# Designing a minibinder against FliW, one mutation at a time

The target is the flagellar assembly factor FliW from Paenibacillus.

Target sequence: MNVDSPVFLFDQGIPGFENLRQFIFLEIEGNIPMRLMKSLEDQHISLLVVSPFFIYPEYEWELSEPVKQELLIKTEADVEVWSIVTLPAEPSQATLNLLAPLVLNRNEKVGKQLILHDSTYSSRAPLIRA

Starting binder, the first reference: PLSKTQKKILLFLSFLVKAIKRYEENGGGGDDDVYNSVVIPDDDDYEFLYEFSIDKNGNLDVRARPVRRRRRRRRR

Backbone model:
Amino acid sequence: MNVDSPVFLFDQGIPGFENLRQFIFLEIEGNIPMRLMKSLEDQHISLLVVSPFFIYPEYEWELSEPVKQELLIKTEADVEVWSIVTLPAEPSQATLNLLAPLVLNRNEKVGKQLILHDSTYSSRAPLIRA
Amino acid sequence: PLSKTQKKILLFLSFLVKAIKRYEENGGGGDDDVYNSVVIPDDDDYEFLYEFSIDKNGNLDVRARPVRRRRRRRRR
């Protein structure tokens, strides 16, 4: 067992995969702002995630104090944000979920998928903005 | 027009979709077969080779390694 990538614990899983709690995020080199989010518990599960700030620089929202406490977040340097990509047959029609970001504490190795209930962000925002 | 980053993402996704289609057309394929690859420029001096492999369980893997671009010689 040679897991050099840190394992992130999603204590409540993620919607649709509530029984999967241990994930790694595999880096894709070459200035591609994406990772492969892989379950250690179910090898059939690989999700493509993207840094939403690279696609939507205007993307912003406040992290609530209860979420900061749940994720042990002390400073902004602790925080990583990723959006799950839906990849259809036509790649120019790919979307990312801005409504429900994945929030990680990179130091404590925990994460949670949030739902931004008070926002107007789309769960199916265009990944290719032309 | 698309930015440089968006063009890279679109190209990367295009070859990923083709890899998935090839995997599906081959009835799930064999163990850790590479179903597509693409060289994508990162900057003027480097390109990255991306290989898209999918195992018999449908588990996707992406390997990336840098390759050096040869500079074009100027004419006299």

Every structure, contact and score here is a computer prediction of interface quality, and no experiment stands behind any of them.

## 1. V to Q at position 17

Problem: V17 sits on the binder's first helix, against the target's L87, A89 and P91. The candidate carries one mutation, V to Q at position 17. What does a polar side chain do among these largely greasy neighbors?

Solution: The candidate scores above the reference and replaces it. Q17 still packs against L87, A89 and P91, and its side chain now hydrogen-bonds to the backbone of L87 and P88. A likely reason is that glutamine keeps the packing while adding polar contacts that valine cannot make.

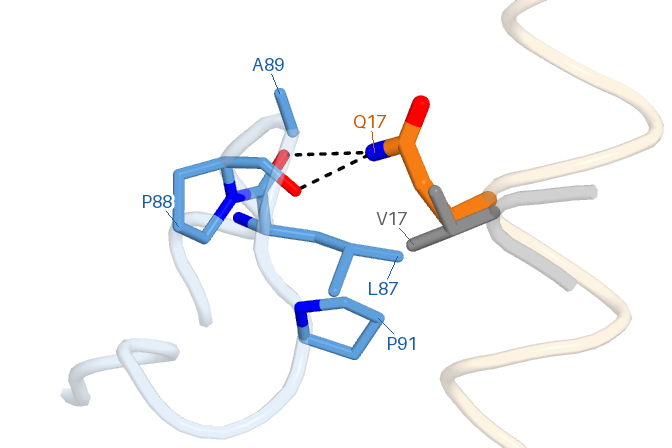
Close-up of V to Q at position 17, with the old side chain gray, the new one orange, and the target's L87, P88, A89 and P91 blue. In every panel, a dashed line is a polar contact in that particular model; the text counts only contacts that most of the models share.

## 2. I to M at position 9, Q to D at position 17, Y to K at position 50

Problem: On the first helix, I9 packs against the target's P33, and Q17 has the contacts just described. On a strand, Y50 packs against I28, E29 and I32 and hydrogen-bonds to the backbone of E29 and G30. Can all three change together?

Solution: The candidate scores far below the reference, which stays. The model finds no reliable placement for it, so no new contacts can be read. Losing the tyrosine's aromatic packing may contribute, but the three mutations cannot be separated.

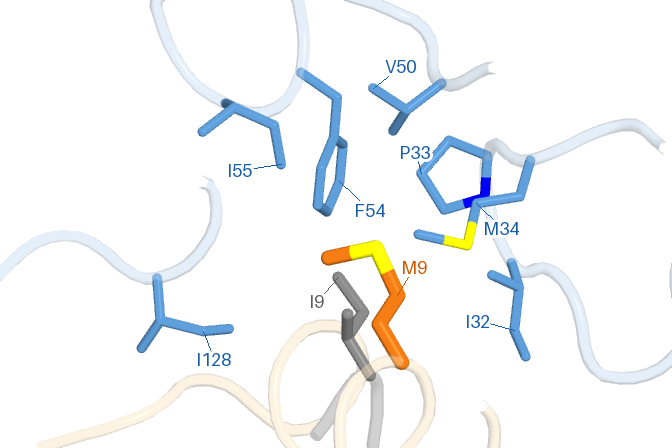
Close-up of I to M at position 9, near the target's I32, P33, M34, V50, F54, I55 and I128.

## 3. L to F at position 16

Problem: L16, on the first helix, packs against the target's L87. The single mutation is L to F at position 16. Does a larger, aromatic side chain suit this spot?

Solution: This one lands far below the reference, which is kept. The predicted pose is too uncertain to give contacts. Since phenylalanine is also greasy, size is the likelier trouble: there may be no room for the ring.

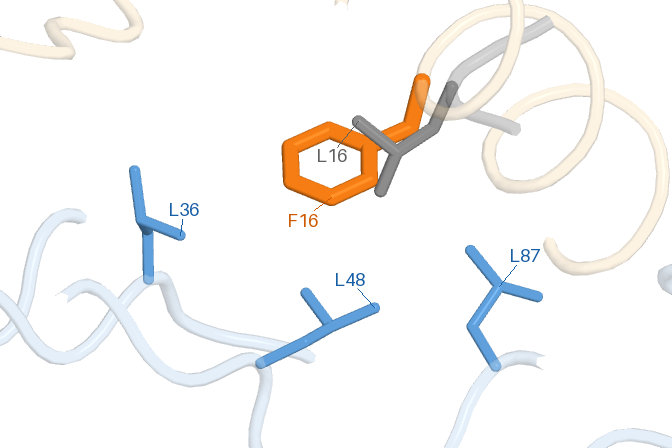
Close-up of L to F at position 16, near the target's L36, L48 and L87.

## 4. Y to S at position 35, F to Y at position 48, N to A at position 59

Problem: Three strand residues change. Y35 has no steady contact with the target, F48 packs against the target's E29 and G30, and N59 hydrogen-bonds to K38. What is the combined effect?

Solution: The candidate scores below the reference, and the reference stands. Y48 keeps the contacts with E29 and G30, while A59 only grazes Q43. Alanine's side chain cannot hydrogen-bond, so the lost bond to K38 is a plausible cause, though the mutations were not tested apart.

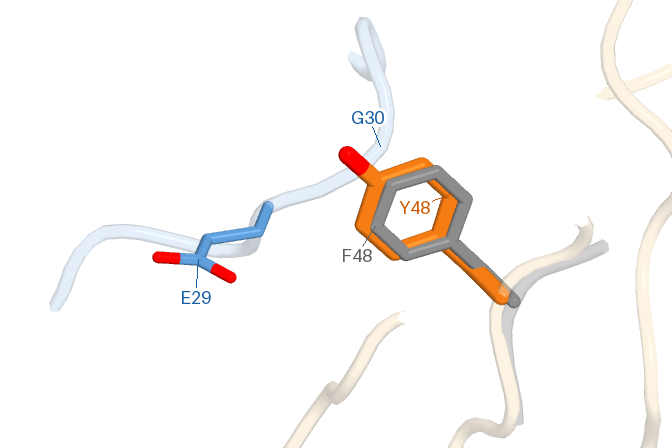
Close-up of F to Y at position 48, near the target's E29 and G30.

## 5. F to V at position 12, L to H at position 60, D to L at position 61

Problem: F12, on the first helix, packs against the target's I28, I32 and M34. On a strand, L60 packs against L36 and S46, with a backbone hydrogen bond to K38, and D61 lightly touches L26 and L36. What follows when all three are replaced?

Solution: Far below the reference is where it scores, so nothing carries forward. No trustworthy pose emerges. Valine is smaller than phenylalanine and histidine more polar than leucine, so greasy packing probably suffers, but the blame cannot be divided.

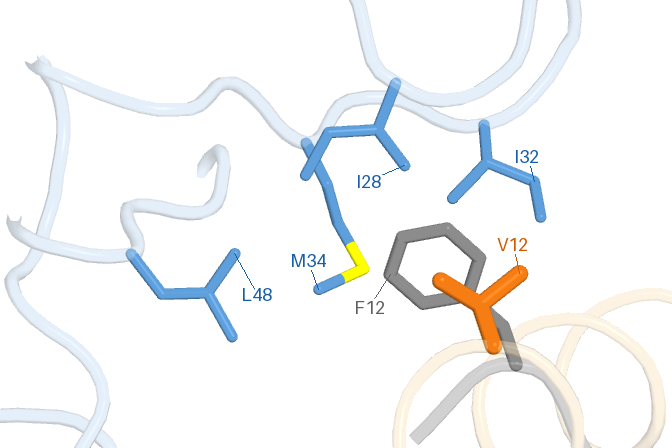
Close-up of F to V at position 12, near the target's I28, I32, M34 and L48.

## 6. L to Q at position 10

Problem: L10 packs against the target's P91, S92 and I128 from the first helix. The lone mutation is L to Q at position 10. Glutamine served at position 17; does it serve here?

Solution: The candidate scores below the reference, which remains. Q10 has only light contact with S92 and I128, and P91 is lost. Polar glutamine is probably a poorer partner than leucine for greasy P91 and I128, and here it gains no hydrogen bond in return.

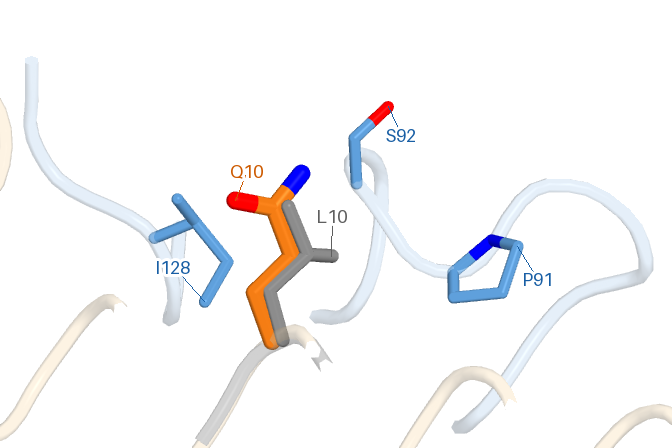
Close-up of L to Q at position 10, near the target's P91, S92 and I128.

## 7. L to A at position 2, D to N at position 42, D to S at position 61

Problem: In binder loops, L2 packs against the target's I128 and A130, and D42 packs against and hydrogen-bonds to N31. D61, on a strand, lightly touches L26 and L36. How does the interface respond to all three mutations?

Solution: It scores far below the reference, which is retained. A2 and S61 have no steady contact, and N42 only brushes G30 and N31. The whole pose shifts, and Q17 loses its hold on L87. Alanine's small size may explain the loss at position 2; the rest cannot be assigned.

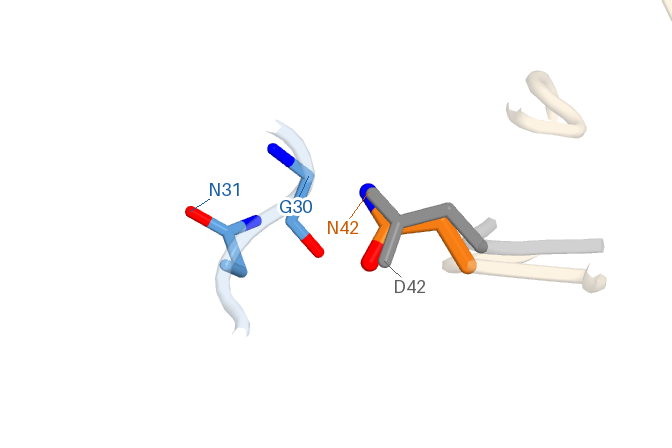
Close-up of D to N at position 42, near the target's G30 and N31.

## 8. Q to R at position 6

Problem: Q6, on the first helix, hydrogen-bonds through its side chain to the backbone of the target's R129. The mutation is Q to R at position 6. Would a longer, charged side chain hold on as well?

Solution: The candidate falls far below the reference, so Q6 stays. R6 still packs against R129, but the hydrogen bond is gone, as are L2's contact with I128 and Q17's with L87. Two positive charges side by side probably repel.

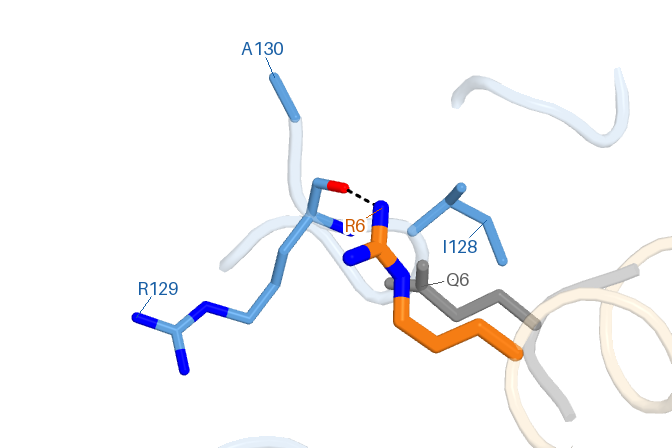
Close-up of Q to R at position 6, near the target's I128, R129 and A130.

## 9. K to Q at position 8

Problem: K8, on the first helix, only lightly touches the target's G30, N31 and I32. One mutation is made, K to Q at position 8. How much can so slight a contact matter?

Solution: A great deal, by this prediction: the candidate scores far below the reference, which is unchanged. Q8 still grazes N31 and I32, while Q17 loses its packing on L87. These contacts do not really explain so large a drop.

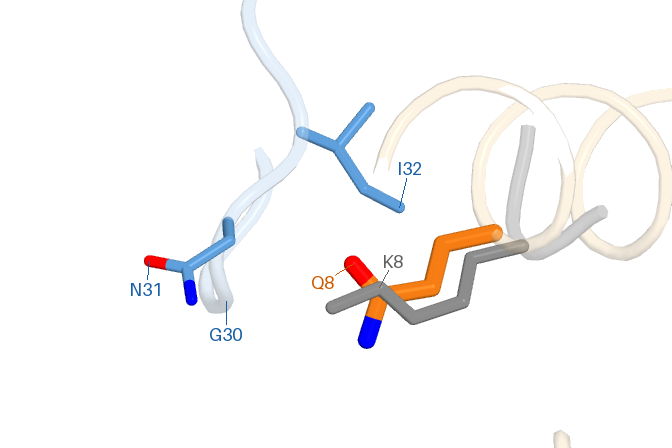
Close-up of K to Q at position 8, near the target's G30, N31 and I32.

## 10. S to Q at position 14, L to W at position 16, Y to V at position 50

Problem: On the first helix, S14 lightly touches the target's P91 and L16 packs against L87. On its strand, Y50 packs against I28, E29 and I32 and bonds to the backbone of E29 and G30. What happens with these three replacements?

Solution: The score is far below the reference's, and the reference holds. No dependable pose results. Valine cannot make the tyrosine's side-chain hydrogen bonds, and tryptophan is bulkier than leucine; either could contribute.

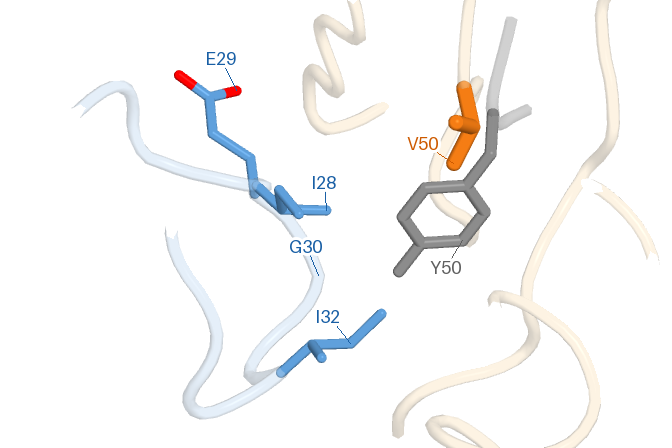
Close-up of Y to V at position 50, near the target's I28, E29, G30 and I32.

## 11. L to P at position 13, F to Y at position 48, Y to V at position 50

Problem: L13 packs against the target's M34 and L87 from the first helix. F48 and Y50 keep the strand contacts already described, around E29. Can the binder take these three mutations?

Solution: This candidate, too, scores far below the reference, which continues. Its pose is not reliable enough to read. Proline tends to disrupt helices, a likely problem at position 13, although the other mutations came with it.

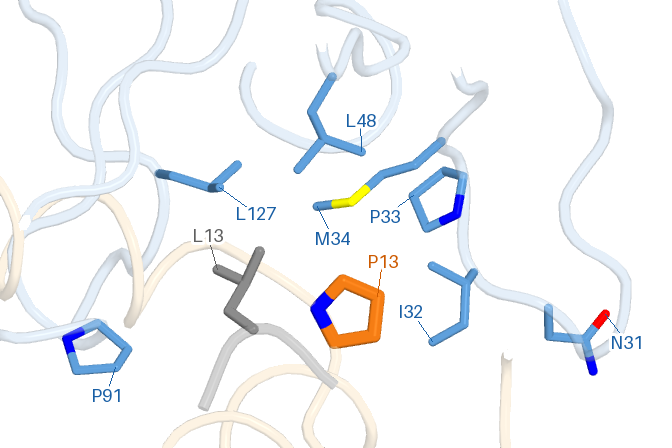
Close-up of L to P at position 13, laid onto the earlier design's pose, near the target's N31, I32, P33, M34, L48, P91 and L127.

## 12. S to T at position 14, A to L at position 19, F to Y at position 48

Problem: S14 lightly touches the target's P91, and A19, also on the first helix, has no steady contact. F48 packs against E29 and G30. What do these three mutations do together?

Solution: The candidate scores above the reference and becomes the new one, carrying all three forward. Yet the listed contacts are the same: T14 grazes P91, L19 touches nothing steadily, and Y48 packs against E29 and G30. They do not explain the gain, and no single mutation can claim it.

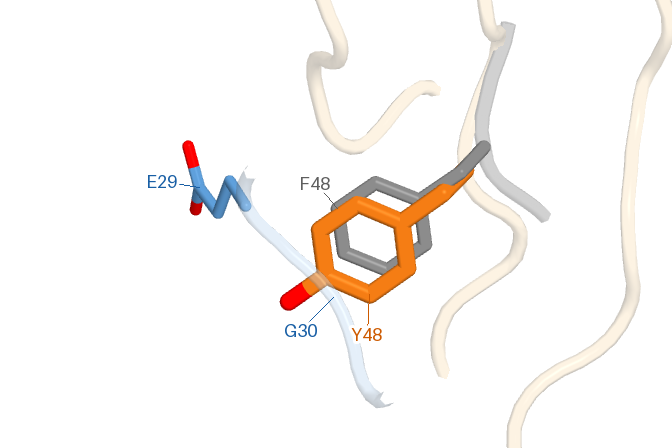
Close-up of F to Y at position 48, near the target's E29 and G30.

## 13. K to E at position 8, Y to R at position 48, Y to W at position 50

Problem: K8 lightly touches the target's N31 and I32. Y48 packs against E29 and G30, and Y50 packs against I28 and I32 while bonding to the backbone of E29. What does this mixture of charge and aromatic changes do?

Solution: It scores far below the reference, which stays in place. E8 packs against I32, but R48 barely meets E29 and G30. W50 keeps the bond to E29 and the contact with I32, yet loses I28. D42's bond to N31 also disappears. The shared cause cannot be split.

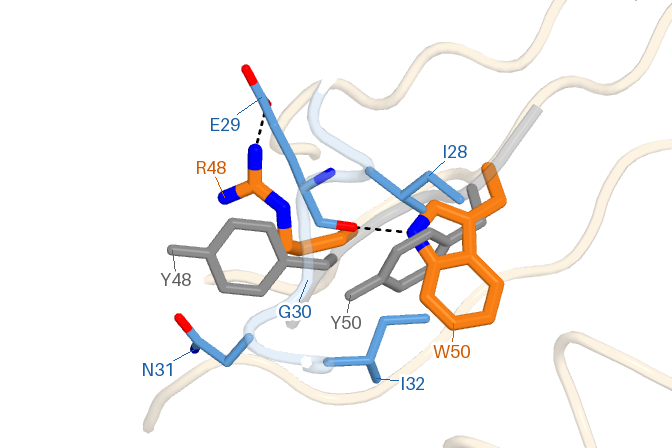
Close-up of Y to W at position 50 and Y to R at position 48, near the target's I28, E29, G30, N31 and I32.

## 14. L to M at position 2, D to E at position 44, Y to K at position 50

Problem: L2 packs against the target's I128, D44 lies in a loop without steady contact, and Y50 has the contacts just listed. Does lysine do the tyrosine's work when the other two also change?

Solution: The candidate scores far below the reference, so none of it is kept. M2 still packs against I128. K50 bonds to the backbone of I28 and E29 but no longer packs against I28 or I32, perhaps because it lacks an aromatic ring. Q6 also loses its bond to R129.

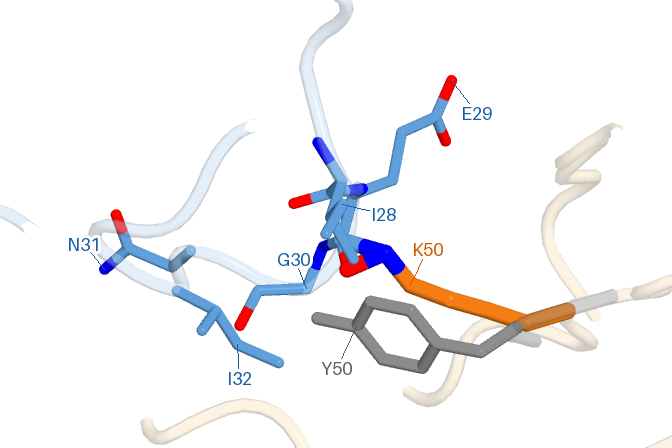
Close-up of Y to K at position 50, near the target's I28, E29, G30, N31 and I32.

## 15. L to S at position 60

Problem: L60 packs against the target's L36 and S46, and its backbone hydrogen-bonds to K38. The only mutation is L to S at position 60. How much depends on the side chain?

Solution: Much of the prediction does: the candidate scores far below the reference, which survives. No confident placement remains. Small, polar serine probably cannot replace leucine's greasy packing against L36.

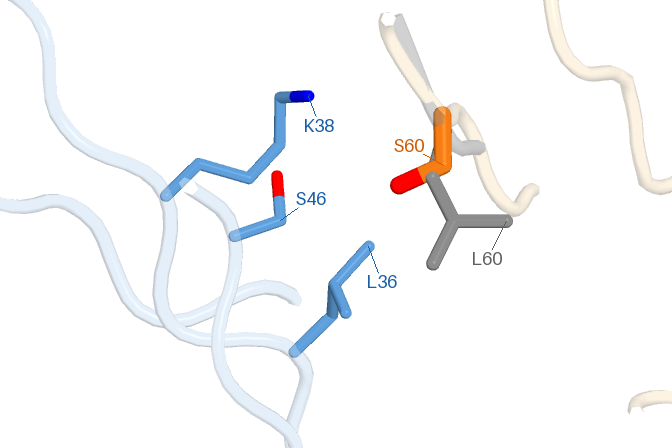
Close-up of L to S at position 60, near the target's L36, K38 and S46.

## 16. T to Q at position 5, Q to R at position 17, V to I at position 62

Problem: T5, on the first helix, has no steady contact. Q17 packs against the target's L87, A89 and P91 and bonds to the backbone of P88. V62, on a strand, packs against I28 and L36. What do the three mutations bring?

Solution: The candidate scores above the reference and takes its place. Q5 now bonds to the backbone of N31 and packs against F54. R17 gives up the hydrogen bond but packs against L87, P88, A89 and P91, while I62 keeps V62's contacts. The new contacts at position 5 may help, but the gain belongs to the trio.

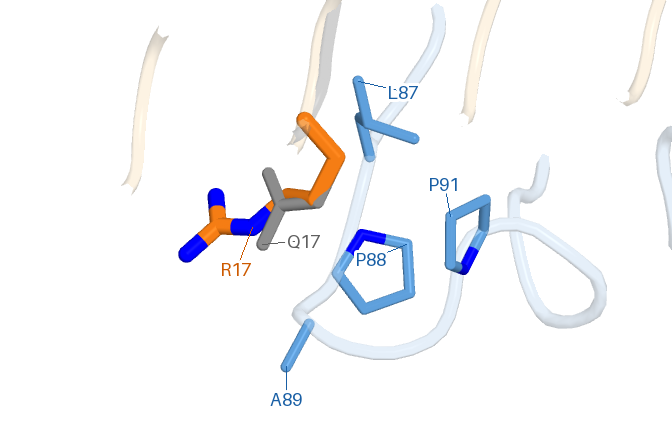
Close-up of Q to R at position 17, near the target's L87, P88, A89 and P91.

## What this target wants from a binder

That last candidate is the best overall, and it scores far above the starting design.

Final binder: PLSKQQKKILLFLTFLRKLIKRYEENGGGGDDDVYNSVVIPDDDDYEYLYEFSIDKNGNLDIRARPVRRRRRRRRR

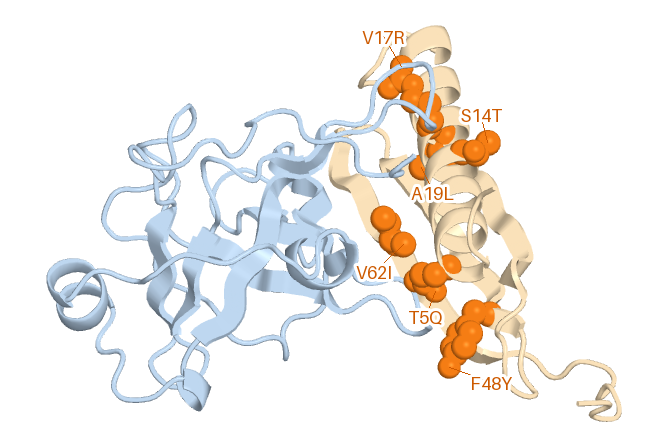
The whole final complex, with the target pale blue, the binder pale orange, and the side chains that differ from the start shown as orange spheres.

The predictions favor a greasy helix face: L10 near P91 and S92, F12 near I28, I32 and M34, and L13 and L16 near L87. Polar glutamine at position 10 scores below leucine, and phenylalanine at position 16 far below it. Replacements at positions 12 and 13 also fail, but only in company.

At the helix's edges, longer polar side chains can pay. Position 17 does well with glutamine, and arginine is carried in a winning trio. Position 6 favors glutamine over arginine, beside the target's R129. Position 8 favors lysine over glutamine, for reasons the contacts leave open.

On the strands, L60 should stay greasy against L36. Y50 pairs aromatic packing with a bond to the backbone of E29, and every candidate that replaces it scores far below, though always with other mutations. Position 48 accepts tyrosine in one winning set. N59's bond to K38 and D42's to N31 look worth keeping, with less certainty.

What to avoid, then, is polarity at positions 10 and 60, extra bulk at 16, and positive charge at 6.